The starting design is a nanobody modelled against a nuclear transport factor 2 family protein. All structures and binding changes described here are computational predictions, not experimental observations.

Target sequence: MTAQATDRDAILRVAQDYVEGMLFADESRLRSAFHPQCRIIGHFRGELEWLSLDDFVGALLDAGPALAEGGTPVWDVQALDITGDAASLKVVDDYAEMRFTDYLSLLKIGGRWSIINKLYYLHD

Starting nanobody: QLQLVESGGGLVQPGGSLRLSCEASGSTSGIFKMAWYRQAPGKQRELVAWINGLGDTAYADSVKGRFTISRDNAKNTVYLQMNSLRPEDTAIYYCAAYERRGYGADIHWGKGTPVTVSS

Numbering is sequential along each chain and follows no antibody scheme.

The binder's CDR3 places Y103 among target F56, L60, Y95, F100 and Y120, while binder Y98 and A105 rest on target A63 at the end of a helix. From CDR1, K33 hydrogen-bonds to the backbone of that alanine. CDR2 follows the adjoining target loop, P65 to A68, with binder W50 lying against it and N52 bonding to its backbone. The backbones of binder G53 and L54 hydrogen-bond to target E97.

## Candidate 1: R100F

Binder R100, in CDR3, lies against target F44 and M98. Replacing it with phenylalanine is computed to be unfavorable, and the starting design remains the baseline. No reliable pose emerges. Although both neighbors are hydrophobic, a rigid ring may fit poorly where a flexible chain can adapt.

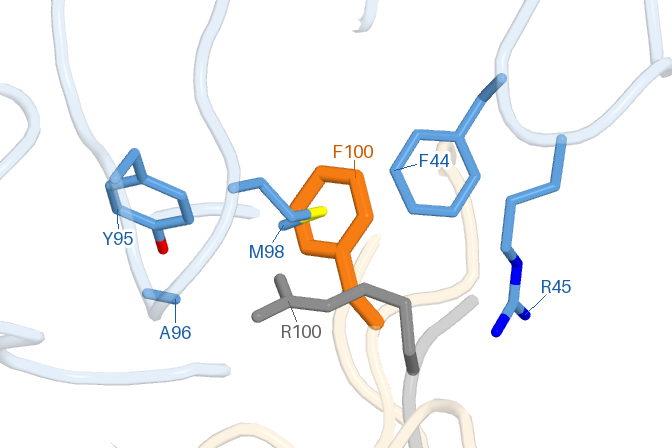
R100F near target F44, R45 and M98, with the old side chain gray, the new one orange and target residues blue. These views use one predicted model apiece and draw its polar contacts as dashes; the discussion ignores those that don't recur across predictions.

## Candidate 2: K33V/I107T

In the binder, CDR1 K33 bonds to the backbone of target A63, and CDR3 I107 grazes target D62. Changing them to valine and threonine is predicted to be damaging, so both mutations are dropped. The binder's placement becomes uncertain. Valine cannot supply lysine's hydrogen bond, a plausible cost, though the two effects are not separated.

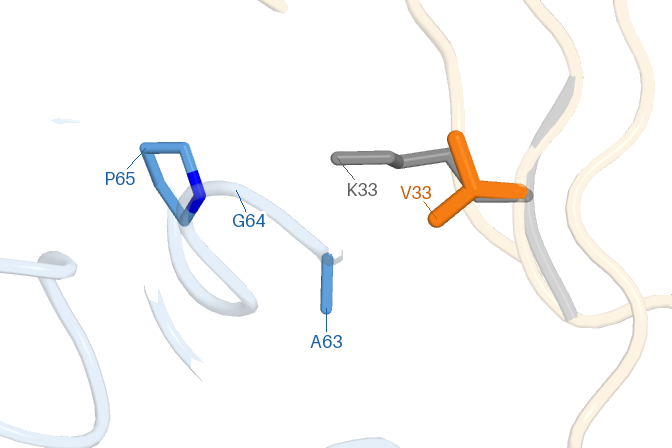
K33V, laid onto the earlier pose, beside target A63, G64 and P65.

## Candidate 3: L54R/G102P

Arginine replaces CDR2 L54, which contacts target E97, and proline replaces CDR3 G102, which only brushes target F44 and E49. The pair is computed to be unfavorable and is set aside. There is no dependable structure to interpret. Proline may restrict the turn before binder Y103, but the arginine could also be responsible.

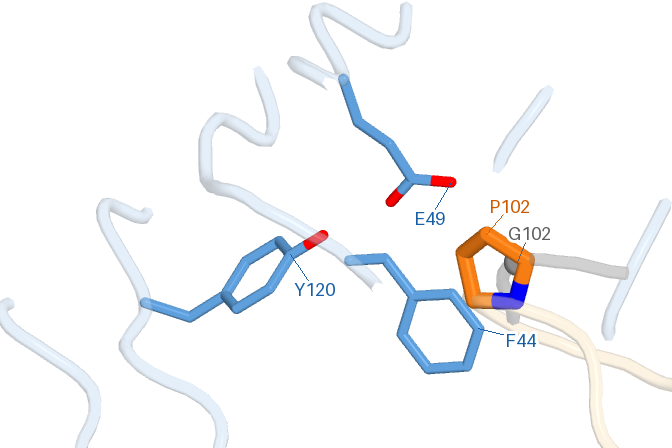
G102P with target F44, E49 and Y120.

## Candidate 4: Y103M

Binder Y103 occupies the target's largely aromatic patch, hydrogen-bonding to target K118 and, through its backbone, to E49. Methionine here is predicted to be tolerated, with essentially no change, and the baseline keeps tyrosine.

M103 touches target F44, Y95 and F100 and makes neither bond. Binder N52 also loses its bond to target A66, and binder R100 leaves target M98. That these losses cost so little suggests the tyrosine contributes less than its contacts imply.

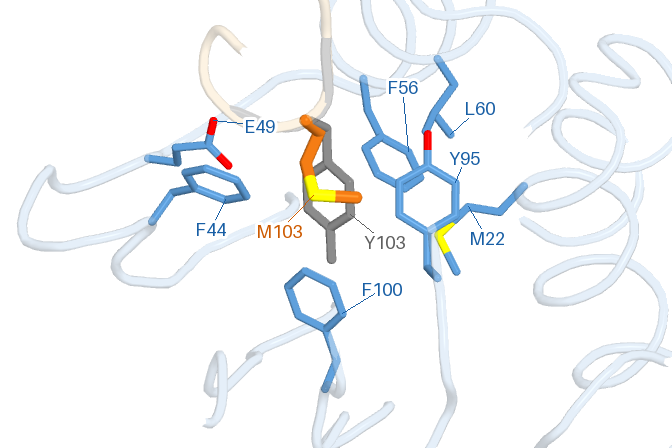
Y103M among target F44, F56, L60, Y95 and F100.

## Candidate 5: D56E

D56, in the binder's CDR2, sits at the fringe of target A66, L67 and A68. Lengthening it to glutamate is predicted to be advantageous, and this becomes the baseline. E56 makes the same marginal contacts with the same charge, so the contacts do not explain the gain.

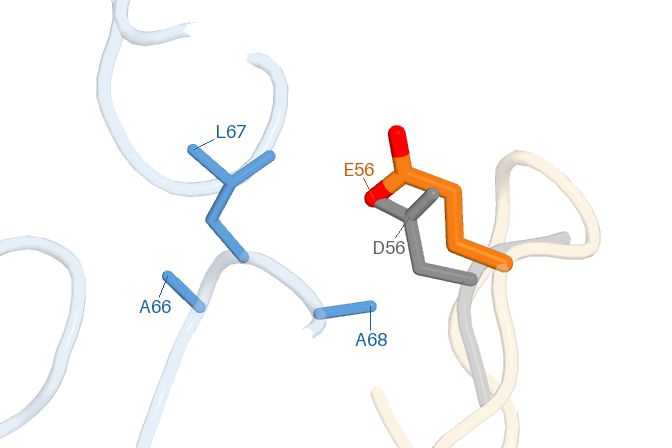
D56E beside target A66, L67 and A68.

## Candidate 6: G102S/Y103G

Two CDR3 neighbors change together. G102, hardly touching target F44 and E49, becomes serine. Y103, which in this baseline contacts target M22, F44, F56, L60, Y95, F100 and Y120 and bonds to K118, becomes glycine. The combination is computed to be strongly favorable, and both mutations carry forward.

The pose shifts. S102 rests on target F44 and hydrogen-bonds to E49, while G103 only skims the target helix. Binder F32 gains contact with target A66 and A96, and binder E56 now bonds to the backbone of target A68. In exchange, binder L54 loses its hold on target E97, and binder R100 leaves target F44. Removing the ring may let the loops settle better while serine supplies a polar anchor, but neither mutation can be credited alone.

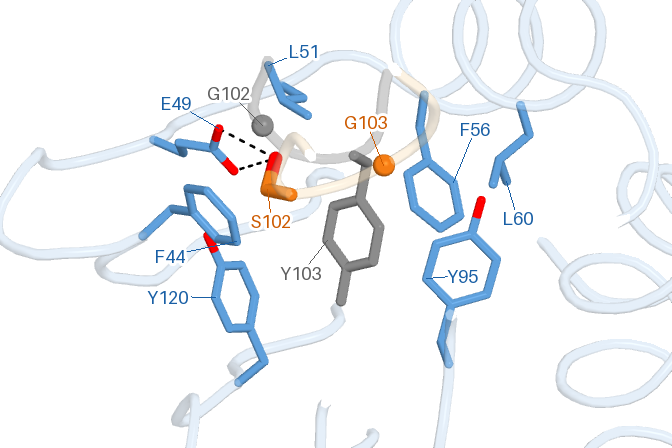
G102S/Y103G with target F44, E49, F56, L60, Y95 and Y120.

## Candidate 7: S102K

Lysine replaces binder S102, the serine contacting target F44 and E49. This is predicted to be severely damaging, so serine stays.

K102 stretches along target F44, E47 and E49 and bonds to the backbone of L48, with no salt bridge to either glutamate. Binder G103 gains a backbone bond to target E49 and binder A105 meets target A63, but binder F32 leaves target A66. The long side chain probably disturbs a close fit that suits a short hydrogen-bond donor.

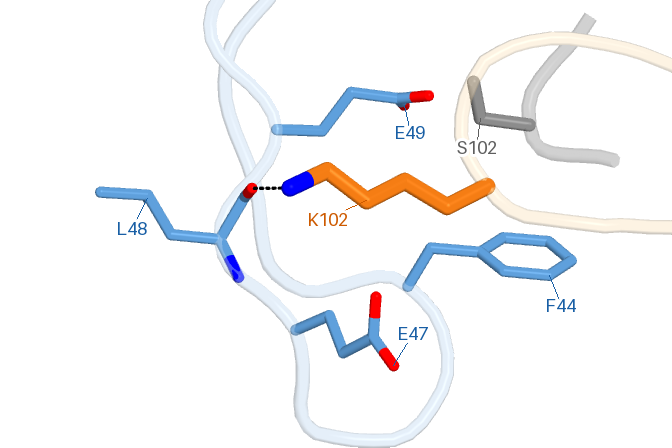
S102K near target F44, E47, L48 and E49, with the old binder laid onto the new pose.

## Candidate 8: S102L

The same binder serine, bonded to target E49 beside F44, now becomes leucine. The swap is computed to be highly unfavorable and is discarded. The model finds no convincing placement. Leucine could suit an aromatic neighbor, but it adds bulk and cannot bond to the carboxylate, which again suggests a site for something small and polar.

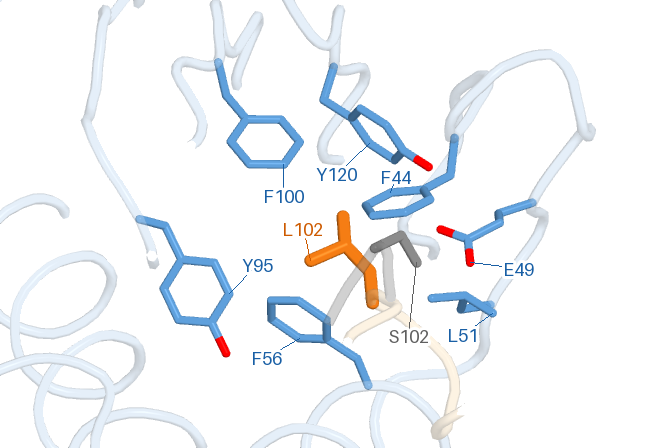
S102L among target F44, E49, Y95, F100 and Y120.

## Candidate 9: Y98R/G104P

In CDR3, Y98 rests on target A63 and G104 lightly touches target A59, L60, A63 and Y95. Introducing arginine and proline, respectively, is predicted to be very damaging, and the baseline stands. The resulting pose is too uncertain to read. Either losing the ring against the helix or stiffening the loop could account for this.

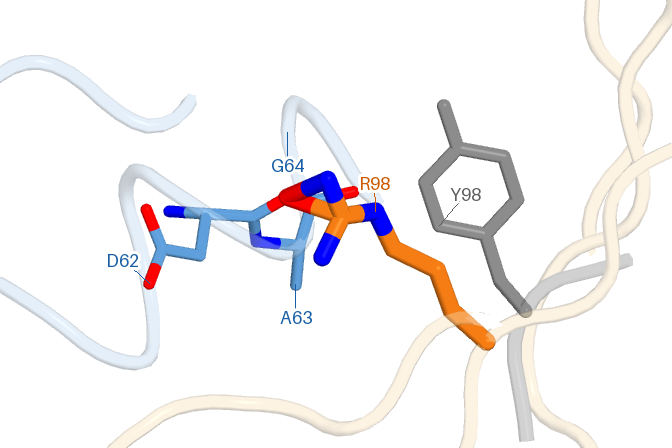
Y98R beside target D62, A63 and G64.

## Candidate 10: E56D/Y98G

Binder E56, which touches target A68 and bonds to its backbone, reverts to aspartate, while binder Y98, on target A63, becomes glycine. Together they are computed to be strongly unfavorable, and neither is kept. No trustworthy complex results. Aspartate may be too short for the bond, and glycine leaves no side chain to cover the alanine.

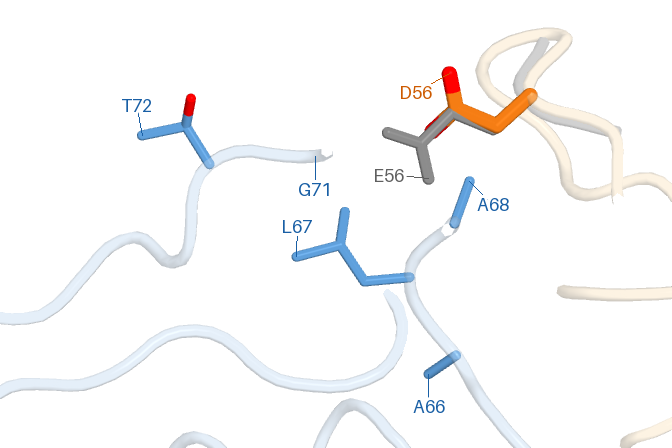
E56D near target A66, L67, A68, G71 and T72.

## Candidate 11: E56Y

Here binder E56 changes alone, trading the side chain that engages target A68 for tyrosine. The mutation is predicted to be highly damaging, and glutamate is retained.

The binder adopts a different pose, with Y56 against target V77, A79 and L80 and bonded to the L80 backbone. These contacts lie outside the baseline's site, suggesting that the ring cannot take over glutamate's role at the loop.

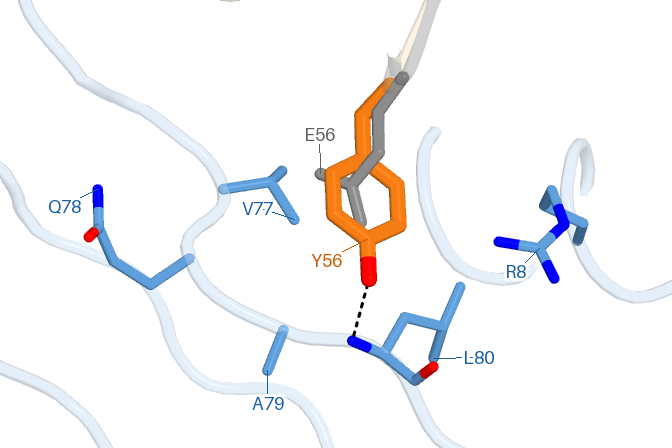
E56Y near target V77, A79 and L80, with the old binder laid onto the new pose.

## Candidate 12: N52V/S102G

Valine replaces CDR2 N52, which bonds to the backbone of target A66, and glycine replaces CDR3 S102, which engages target F44 and E49. This candidate is computed to be very unfavorable, leaving the baseline unchanged.

In a shifted pose, V52 touches target A66 and A96, G102 makes only glancing contact, and both hydrogen bonds are gone. Binder L54 regains its backbone bond to target E97, but binder F32 loses target A66 and binder E56 trades packing on target A68 for L67. The missing polar anchors probably outweigh the new contacts, in unknown shares.

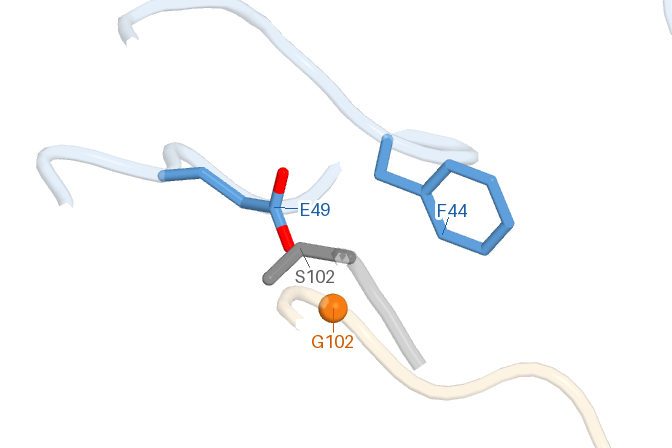
S102G beside target F44 and E49, with the old binder laid onto the new pose.

## Candidate 13: W50D

The ring of binder W50, in CDR2, covers target L67 and A68. Aspartate in its place is predicted to be severely damaging and is not adopted. The binder has no well-defined position afterward. A short, charged side chain is presumably a poor substitute for a broad surface against these nonpolar residues.

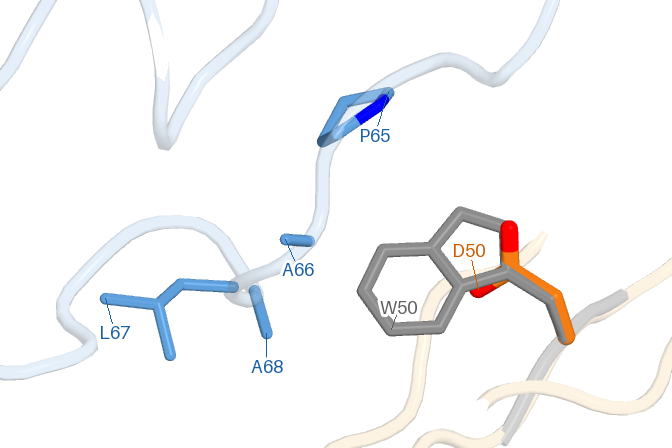
W50D, laid onto the earlier pose, along target P65 to A68.

## Candidate 14: E56M

Methionine replaces binder E56, offering similar length without the carboxylate at the backbone of target A68. It is computed to be strongly unfavorable, so E56 stays.

The binder again docks differently, with M56 on target L12, V77 and L80. Taken with the tyrosine result, this suggests that the position needs glutamate's hydrogen-bond acceptor as well as its reach.

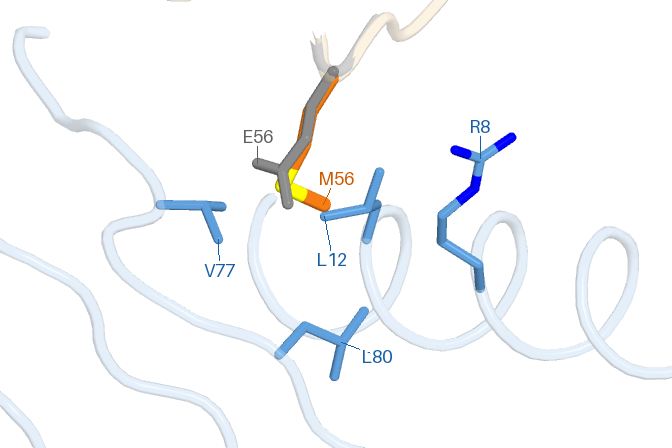
E56M near target L12, V77 and L80, with the old binder laid onto the new pose.

## Candidate 15: F32L/E56S

CDR1 F32, lying on target A66 and A96, becomes leucine, and CDR2 E56, bonded to target A68, becomes serine. The double mutation is predicted to be very damaging and goes no further. No pose can be assigned with confidence. Serine may fall short of the target backbone, and since position 56 is sensitive by itself, the cost of F32L remains unclear.

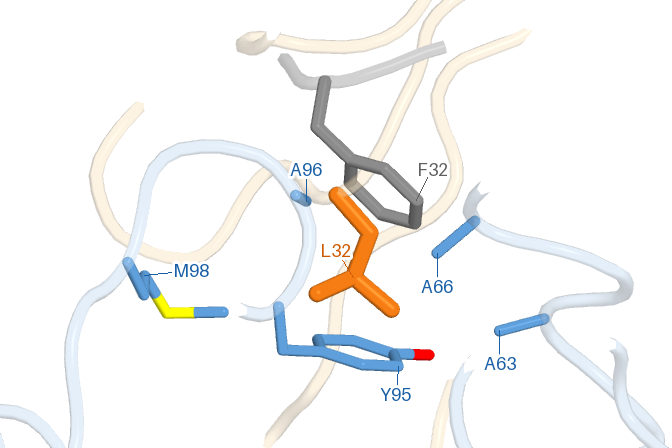
F32L with target A66, Y95, A96 and M98.

## Candidate 16: W50N/L54H

Within CDR2, asparagine replaces W50, which covers target L67 and A68, and histidine replaces L54, now only loosely touching target L67 and E97. The result is computed to be highly unfavorable, and the baseline holds. The complex is not reliably modelled. Given W50D, losing tryptophan is the likelier cause, although histidine may contribute.

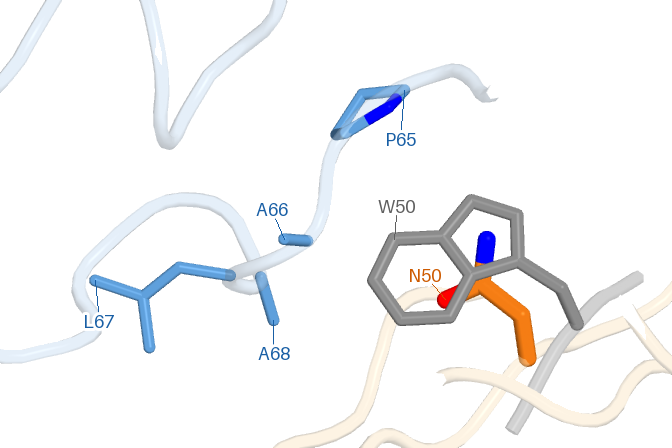
W50N beside target P65, A66, L67 and A68.

## Candidate 17: R100A

In this baseline, binder R100 touches target M98 and bonds to the backbone of A96, while sitting close to the positively charged target R45. Trimming it to alanine is predicted to be advantageous, and the mutation joins the baseline.

A100 keeps the contact with target M98, and binder F32 gains one with target E97. Relief of charge repulsion probably outweighs the lost hydrogen bond. Phenylalanine also removes the charge yet fares worse in the starting design, so small size, or the shifted pose, may matter too.

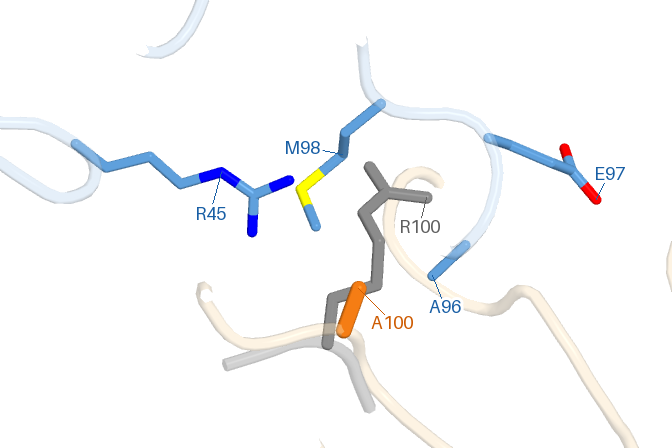
R100A with target R45, A96, E97 and M98.

## The best design

Candidate 17 is the best overall, carrying D56E/R100A/G102S/Y103G. Its binding is computed to be far more favorable than that of the starting design, and its interface is modelled with confidence.

Final nanobody: QLQLVESGGGLVQPGGSLRLSCEASGSTSGIFKMAWYRQAPGKQRELVAWINGLGETAYADSVKGRFTISRDNAKNTVYLQMNSLRPEDTAIYYCAAYEARSGGADIHWGKGTPVTVSS

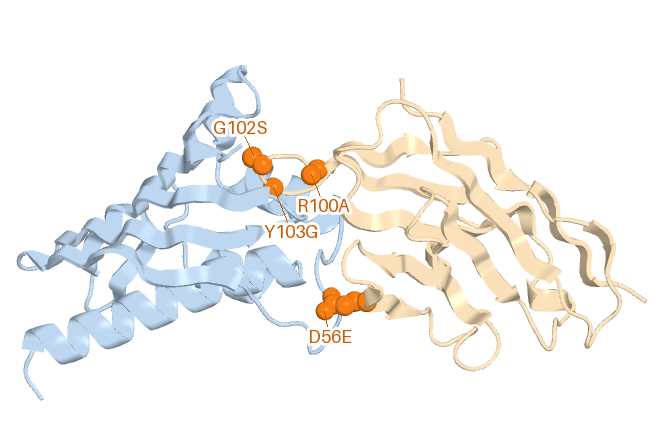
The final complex, with the target pale blue, the binder pale orange and side chains that differ from the start as orange spheres.

## What the predictions favor

Along the target's A63 to A68 stretch, the predictions favor polar side chains that reach the backbone, flanked by aromatic ones. Binder K33 bonds to target A63 and P65, binder N52 to target A66, and binder E56 to target A68. Among the binder's rings, W50 covers target L67 and A68, Y98 covers A63, and F32 spans A66, A96 and E97. Single mutations support tryptophan at 50 and glutamate at 56, whereas evidence for the others comes from paired changes.

In CDR3, the predictions favor small residues. Alanine at 100 meets target M98 without placing a positive charge beside R45. Serine at 102 bonds to target E49 and fits against F44, F100 and Y120, with glycine at 103 as its partner. Binder R101 also rests on target F44, and the backbones of binder G53 and G104 bond to target E97 and Y95, respectively.

The changes to avoid are small polar replacements at binder position 50, hydrophobic or aromatic ones at 56, and bulky ones at 100 or 102. Proline at 102 or 104 is also suspect, though neither is tested alone. Overall, predicted binding to this target benefits more from a compact CDR3 and well-placed hydrogen bonds than from a large side chain filling the aromatic patch.